# Reading an Interface: A Small Three-Stranded Binder on a DUF6593 Domain

## The starting design and how it sits

The target is a DUF6593 domain-containing protein from Atheliaceae, and the sequence here may be one domain of a longer protein. The binder is a 65-residue minibinder. Measured binding data play no part in what follows: every structure, and every effect on affinity, is predicted by computation.

Target sequence: MSGPFVLLQFGSDPFSTKLEDLEGRAAFTISRVEDTPNIVTKLTREAEWAQQHPDIMGPSNSFFYFGPSKTPGYLVYGNLPSQAMSESLRQKKEASSRSRYFKSQSGKECKWKPTPRRMECLCGRSTIAVWELGEPEDIFNARLTIKPAGLPIVTEIVTTLTLLRMAQALNW

Starting binder sequence: MKLTEKEKKEITEKAKEVKKELLKNGEVKGEPHFIHLNDEALHIFYPDKLVKVFPDGRVEIFDYR

The two are predicted to dock like this:
């Protein structure tokens, strides 16, 4: 239900990861569908978890279709029109920052601001989510904390975070 | 916008024609490695191209090269 919304990431491979809530219930699963000749990855919003959170919108499945040699391809967010990954998470060419931008389904401009151990998602000027690497003694690899302003778009936050982590792993 | 069952069948039949034509004219080499239908279009993934077949019969090609 309510209160601070935290998802714990199990696994460090952005192409094969599980996010669980604090009660151990699987919320999102990132899994490989194809590896050759091109990568295809699926993000699943788990049905049991979704039933516990009817106010969190989003599709049950989204797909990341990569180009050849691990180049950018397309994101299919649920049943919405496919979008080039470069449009789903944009770089501003005049900026030296590592920030990546996306537009929410409600039309608001949002961004991820990465640092070595922490990535912050902002919508406008408000932080709506924070991703942080866990400590060596933690049983999880990372923690995603969703602030109240981010609750309506948790699925978009997880989807864009996943694409960002994939982009980092592929040195885009 | 959701596709009706009729539209899904029509897209599937059109896609068979499109796959044959692309192979015949050399635009693709062999079989697609993945196919996915959403509410927009049928996505046919080849290693070097994405082909979208729309309900109205339009075909769009994205060349990864």

The binder lays a three-stranded face and its loops against target strands and loops. On its first strand, H33 rests on the target's P37 and N38, F34 fills a greasy patch made by the target's V33, V40 and Y65, and H36 sits against F63 and Y65, with a hydrogen bond to Y65. In the loop that follows, N38 and D39 both touch the target's N79, N38 also hydrogen-bonds to the backbone of L80, and E40 reaches P81 and the backbone of S82.

On the second strand, H43 contacts S82 and F45 lies on Y65. The backbone of P47 bonds to the target's N38, while its ring meets P37. On the third strand, L50 covers Y74 and K52 bonds to S82. Near the C-terminus, Y64 nestles among G67, P68 and Y74.

Each candidate below carries one or more mutations, is built from the current lead, and is compared with it. The starting design is the first lead.

## Strand 1, the loop and strand 3

The first candidate combines H to W at position 36, E to N at position 40, and L to M at position 50. Predicted affinity decreases, and the starting design remains the current lead. The model finds no dependable placement for this variant, so its new contacts cannot be read. In the lead, H36 both touches and hydrogen-bonds to the target's Y65; the much larger W may not fit in that space. With three mutations together, though, the blame cannot be assigned.

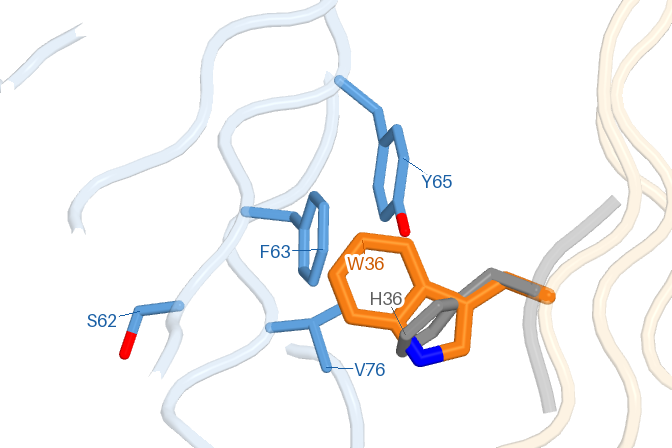
H to W at position 36, laid onto the earlier design's pose, with the old side chain gray, the new one orange, and target residues including F63 and Y65 blue. The close-ups each come from a single predicted structure, whose polar contacts are dashed; the description keeps to bonds found in a majority of the models.

## The loop at positions 38 and 39

The next candidate changes two neighbors: N to T at position 38 and D to N at position 39. Predicted affinity increases by a large margin, and this candidate becomes the current lead. T38 keeps its contact with the target's N79 but gives up the hydrogen bond to the backbone of L80. N39 still touches N79 and now pairs with it backbone to backbone. Elsewhere, the binder's H33 gains a hydrogen bond to the target's E34. A likely contributor is the loss of D39's negative charge, which leaves a neutral side chain beside the neutral N79, but the two mutations are not separated.

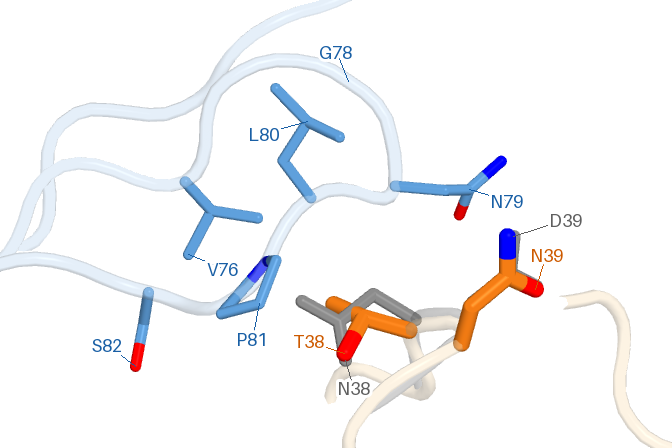
N to T at position 38 and D to N at position 39, near target residues N79, L80 and P81.

## Position 33 and its partners across the sheet

Now H becomes Q at position 33, H becomes N at position 43, and L becomes M at position 50. Together they raise predicted affinity again, plainly though less dramatically, and the candidate takes over as the current lead. Q33 trades the bond to the target's E34 for side-chain hydrogen bonds to the backbone of T36 and N38, still resting on P37 and N38. N43 keeps its hydrogen bond to S82 with less surface contact, and M50 stays on Y74. Nearby, T38 shifts from N79 to L80, and the side chain of N39 picks up a bond to the backbone of N79. The extra polar bonds probably help, although no single mutation can claim the gain.

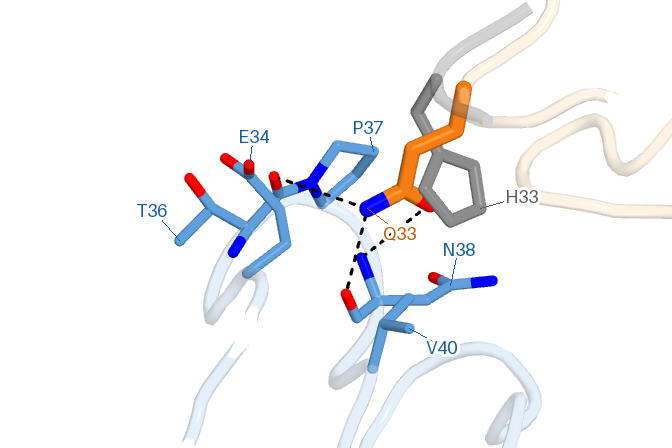
H to Q at position 33, beside target residues E34, T36, P37 and N38.

## F34, the loop and the C-terminal end

Here the mutations are F to L at position 34, E to Y at position 40, and P to G at position 47. Predicted affinity decreases sharply, so the lead is unchanged. No trustworthy pose emerges. What is at stake is clear from the lead: F34 covers the target's V33, E34, V40 and Y65, E40 rests on P81, and P47 touches P37. L and G both offer less surface than the residues they replace, which may cost contact, but the three changes cannot be told apart.

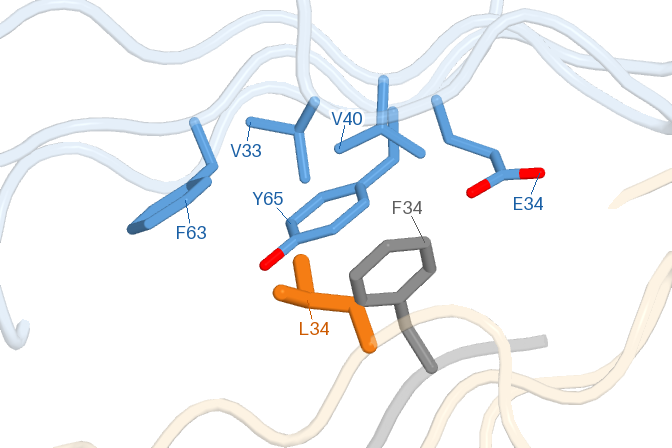
F to L at position 34, near target residues V33, V40 and Y65.

Two mutations come next: Q to P at position 33 and Y to F at position 64. The result is a large decrease in predicted affinity, and the current lead stands. This time the pose is readable. P33 touches P37 only, and both of Q33's hydrogen bonds to the target's backbone are gone. F64 keeps most of the surroundings of Y64, including G67, P68, G73 and Y74, but swaps F66 for Y65. H36 also loses its packing against Y65. Proline's side chain cannot form the hydrogen bonds that Q33 makes, which is probably part of the loss; the share due to F64 is unknown.

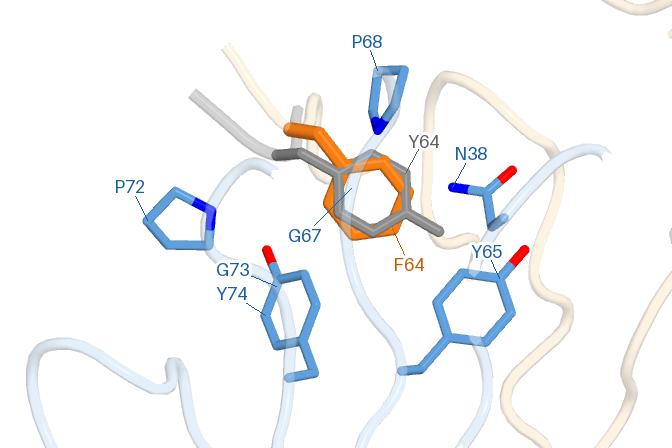
Y to F at position 64, among target residues G67, P68, G73 and Y74.

The following candidate carries L to K at position 37 and E to P at position 40. Again predicted affinity falls far below the lead, which is kept. L37 has only a marginal contact with the target's N79, and K37 has no steady one. P40 just grazes P81, where E40 had rested. The wider damage is more telling: Q33 loses its bond to the backbone of T36, and N39 loses both its side-chain bond to N79 and its packing there. Proline is rigid, so it may disturb the neighboring loop, but K37 could contribute as well.

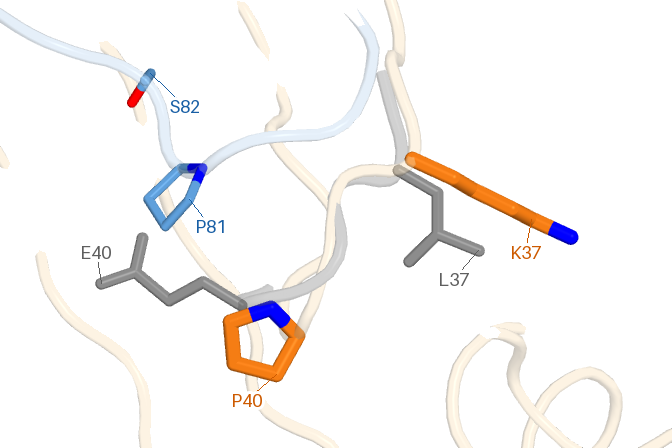
E to P at position 40 and L to K at position 37, with target residues P81 and S82.

## The loop, strand 3 and F34 again

This candidate has E to N at position 40, M to T at position 50, and K to M at position 52. Predicted affinity drops heavily, and the lead holds its place. The variant's pose is not reliable. In the lead, E40 lies on P81, M50 covers Y74, and K52 has only a slight contact with S82. T is smaller and more polar than M, so it may cover Y74 less well, yet the bundle leaves this unproven.

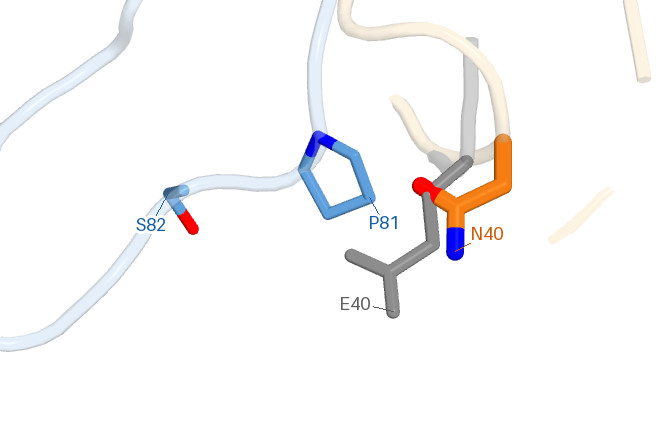
E to N at position 40, laid onto the earlier design's pose, near target residues P81 and S82.

With F to L at position 34, P to N at position 47, and M to L at position 50, the outcome is another severe decrease in predicted affinity. The lead does not change, and the model offers no firm pose. F34 and P47 are both altered, as they were in an earlier candidate that also fell far behind. L lacks the aromatic ring that F34 lays over the target's V33, V40 and Y65, which may matter, but the effects of positions 34 and 47 remain entangled.

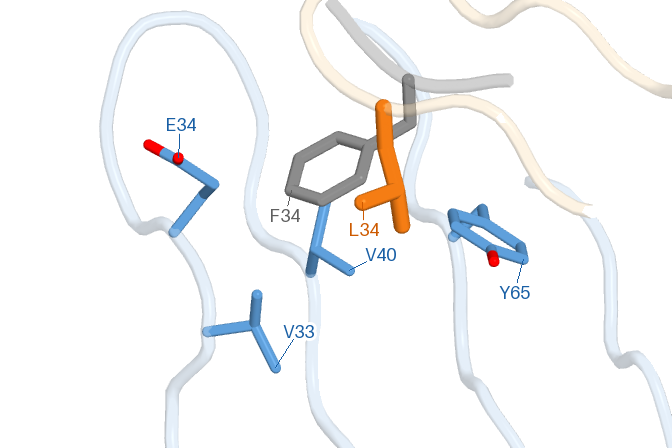
F to L at position 34, near target residues V33, E34, V40 and Y65.

Another candidate tests F to E at position 34, E to Y at position 40, and N to L at position 43. Much lower predicted affinity is the verdict, and the current lead survives. Here the contacts can be read. The binder's E34 keeps Y65 but loses V33 and V40, and it sits close to the target's own E34, a residue of the same charge. Y40 gains L80 alongside P81, while L43 loses the hydrogen bond to S82. T38 moves back from L80 to N79, and N39 loses its side-chain bond to N79's backbone. Repulsion between the two glutamates is a likely cost, though not the only change.

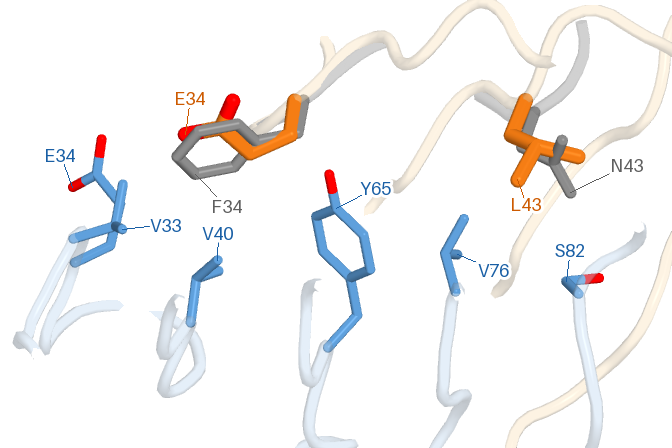
F to E at position 34 and N to L at position 43, near target residues E34, Y65 and S82.

M to L at position 50 now pairs with D to V at position 63. Predicted affinity stays essentially level, so the current lead is retained. L50 covers the target's Y74 just as M50 did. V63 keeps the hydrogen bond to Y74, because the binder's backbone makes it rather than the side chain. The one recorded loss is Y64's contact with F66. M and L are both greasy and similar in size, which fits the small effect.

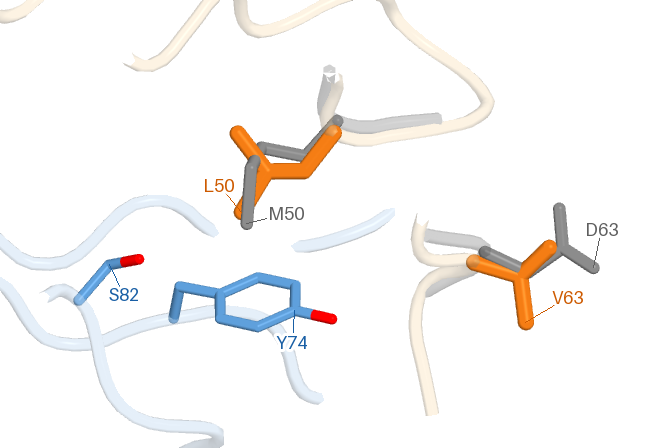
M to L at position 50 and D to V at position 63, near target residues Y74 and S82.

## Position 33 with its loop partners

Three mutations arrive together: Q to T at position 33, N to T at position 39, and F to M at position 45. Predicted affinity decreases strongly and the lead is untouched, with no dependable pose to examine. The lead uses Q33 to reach the backbone of the target's T36 and N38, N39 to hold N79, and F45 to cover Y65 and Y74. T is shorter than Q and N39's amide is lost, so polar contacts may suffer, but M45 is an equally open suspect.

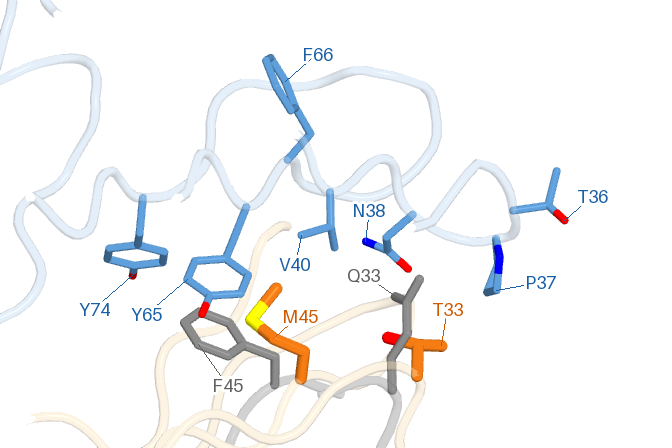
Q to T at position 33 and F to M at position 45, near target residues T36, N38, Y65 and Y74.

In the next candidate Q becomes R at position 33, N becomes D at position 39, and E becomes I at position 40. A steep fall in predicted affinity follows, leaving the lead in place. D39 restores the starting residue, and with it a negative charge where the neutral N39 bonds to the target's N79; that may be unhelpful. Without a reliable pose, the parts played by R33 and I40 stay unexplained.

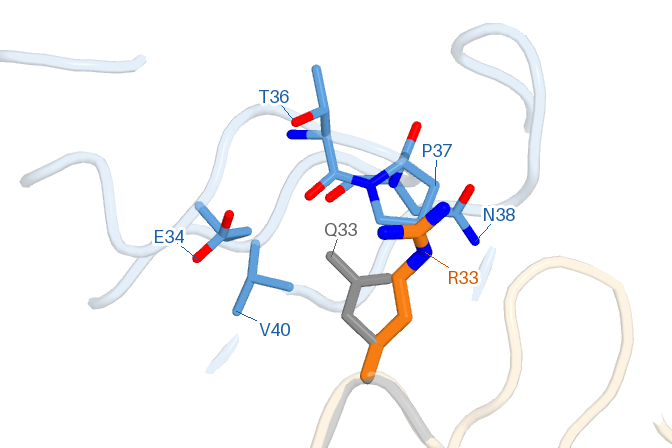
Q to R at position 33, laid onto the earlier design's pose, near target residues E34, T36, P37 and N38.

## Strand 3, the C-terminal loop and H36

M to I at position 50, D to M at position 63, and Y to M at position 64 are tried together. The computed outcome is much weaker affinity, and the lead continues. No pose can be trusted. Y64 touches the target's F66, G67, P68, G73 and Y74, and M64 gives up its aromatic ring, a plausible cost that these grouped mutations cannot confirm.

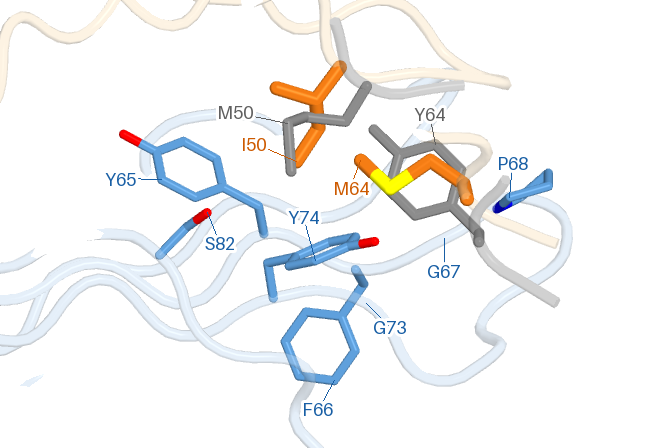
Y to M at position 64 and M to I at position 50, near target residues F66, P68 and Y74.

Another trio follows: Q to S at position 33, M to K at position 50, and Y to R at position 64. Predicted affinity is far lower, the lead is kept, and the pose is again uncertain. K50 and R64 would put positive charges where M50 and Y64 meet the target's Y74 through largely nonpolar contact. That is a reasonable suspicion, with S33's shorter side chain a possible further cost.

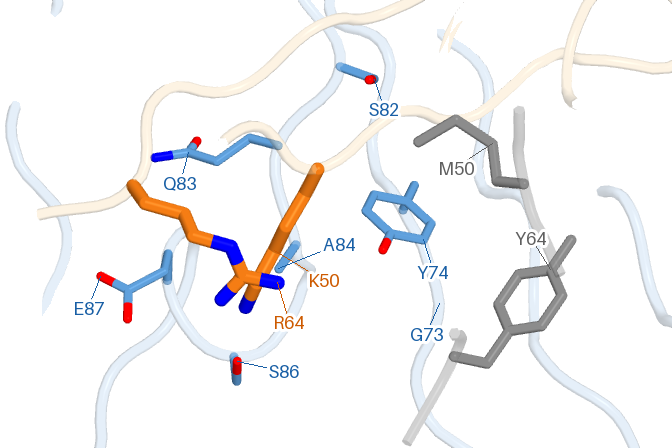
Y to R at position 64 and M to K at position 50, laid onto the earlier design's pose, near target residues G73, Y74 and E87.

Next come H to D at position 36, E to R at position 40, and D to L at position 63. Predicted affinity decreases greatly, and the current lead remains. The model gives no settled pose. In the lead, H36 touches the target's F63, Y65 and V76 and hydrogen-bonds to Y65. D36 is smaller, charged and without a ring, so it probably suits these neighbors poorly, but R40 changes at the same time.

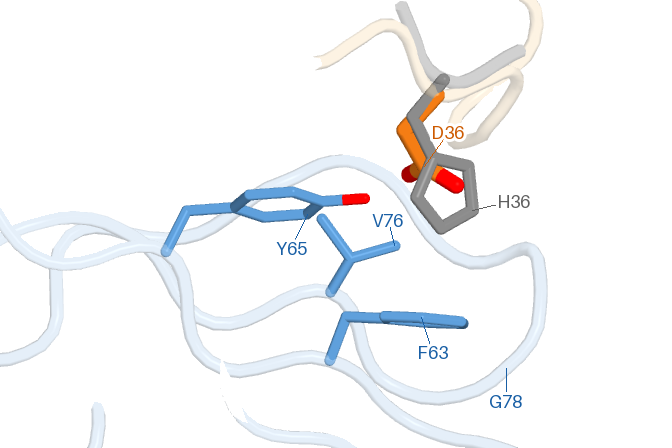
H to D at position 36, laid onto the earlier design's pose, near target residues F63, Y65 and V76.

## Positions 45 and 64 together

One candidate changes both aromatics, F to V at position 45 and Y to I at position 64. Its predicted affinity is far below that of the lead, which stays. There is no confident placement to compare. F45 covers the target's Y65 and Y74, and Y64 shares Y74 while reaching F66 through P68. Losing two rings from one region may leave it thinly covered.

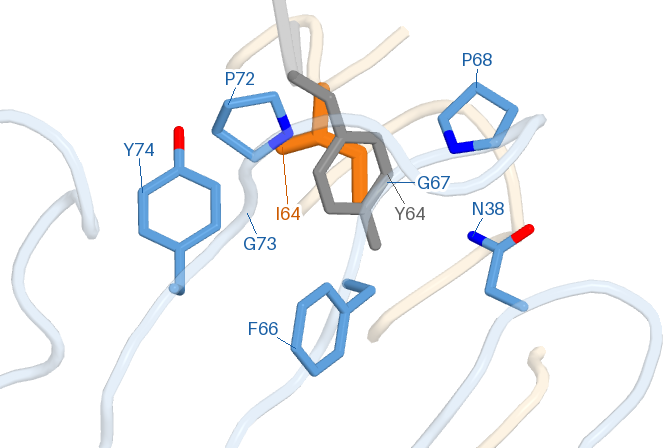
Y to I at position 64, laid onto the earlier design's pose, near target residues F66, P68 and Y74.

A related candidate has F to T at position 45 and Y to R at position 64. Predicted affinity again shows a large decrease, and the lead is not replaced. The pose is unreliable here too. Both replacements are more polar or charged than the rings they displace, a probable mismatch with the target's Y65, P68 and Y74, but neither position is tested alone.

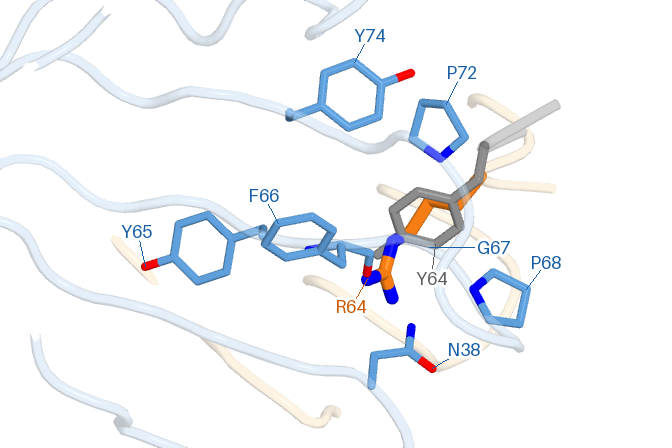
Y to R at position 64, laid onto the earlier design's pose, near target residues F66, G67, P68 and Y74.

## The final design and what this target wants

The overall best is the lead set by the candidate that introduced Q33, N43 and M50 on top of T38 and N39. Its predicted affinity is far higher than that of the starting design.

Final binder sequence: MKLTEKEKKEITEKAKEVKKELLKNGEVKGEPQFIHLTNEALNIFYPDKMVKVFPDGRVEIFDYR

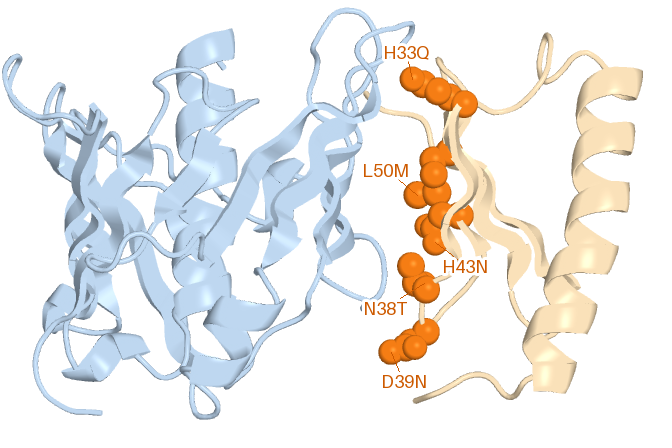
The whole final complex, with the target pale blue, the binder pale orange, and the side chains that differ from the start shown as orange spheres.

The predictions favor an aromatic core. F34 over the target's V33, V40 and Y65, F45 over Y65 and Y74, and Y64 around P68 and Y74 are all best left as rings. Every candidate that replaces one of them falls far behind, always with other mutations present. At position 34, a negative charge looks especially risky beside the target's E34. H36 also appears worth keeping: neither W nor D appears in a successful candidate.

Around this core, the predictions favor neutral polar side chains that reach the target's loops. Q33 bonds to the backbone of T36 and N38, N39 holds N79, and N43 bonds to S82. P, T, R and S at position 33, and T and D at position 39, occur only in candidates that lose heavily, though never alone. T38 arrives with N39, so its own value is unknown.

Position 50 wants a greasy side chain over Y74. M and L appear interchangeable there, while T, I and K occur only in losing groups. D63 bonds through its backbone, and V is tolerated; M and L at that position come only with other changes and heavy losses. E40 and P47 are best kept for now, since no candidate replacing either one improves on the lead, but the contacts do not show why E40 should matter so much. The clearest next step is to test these positions one at a time.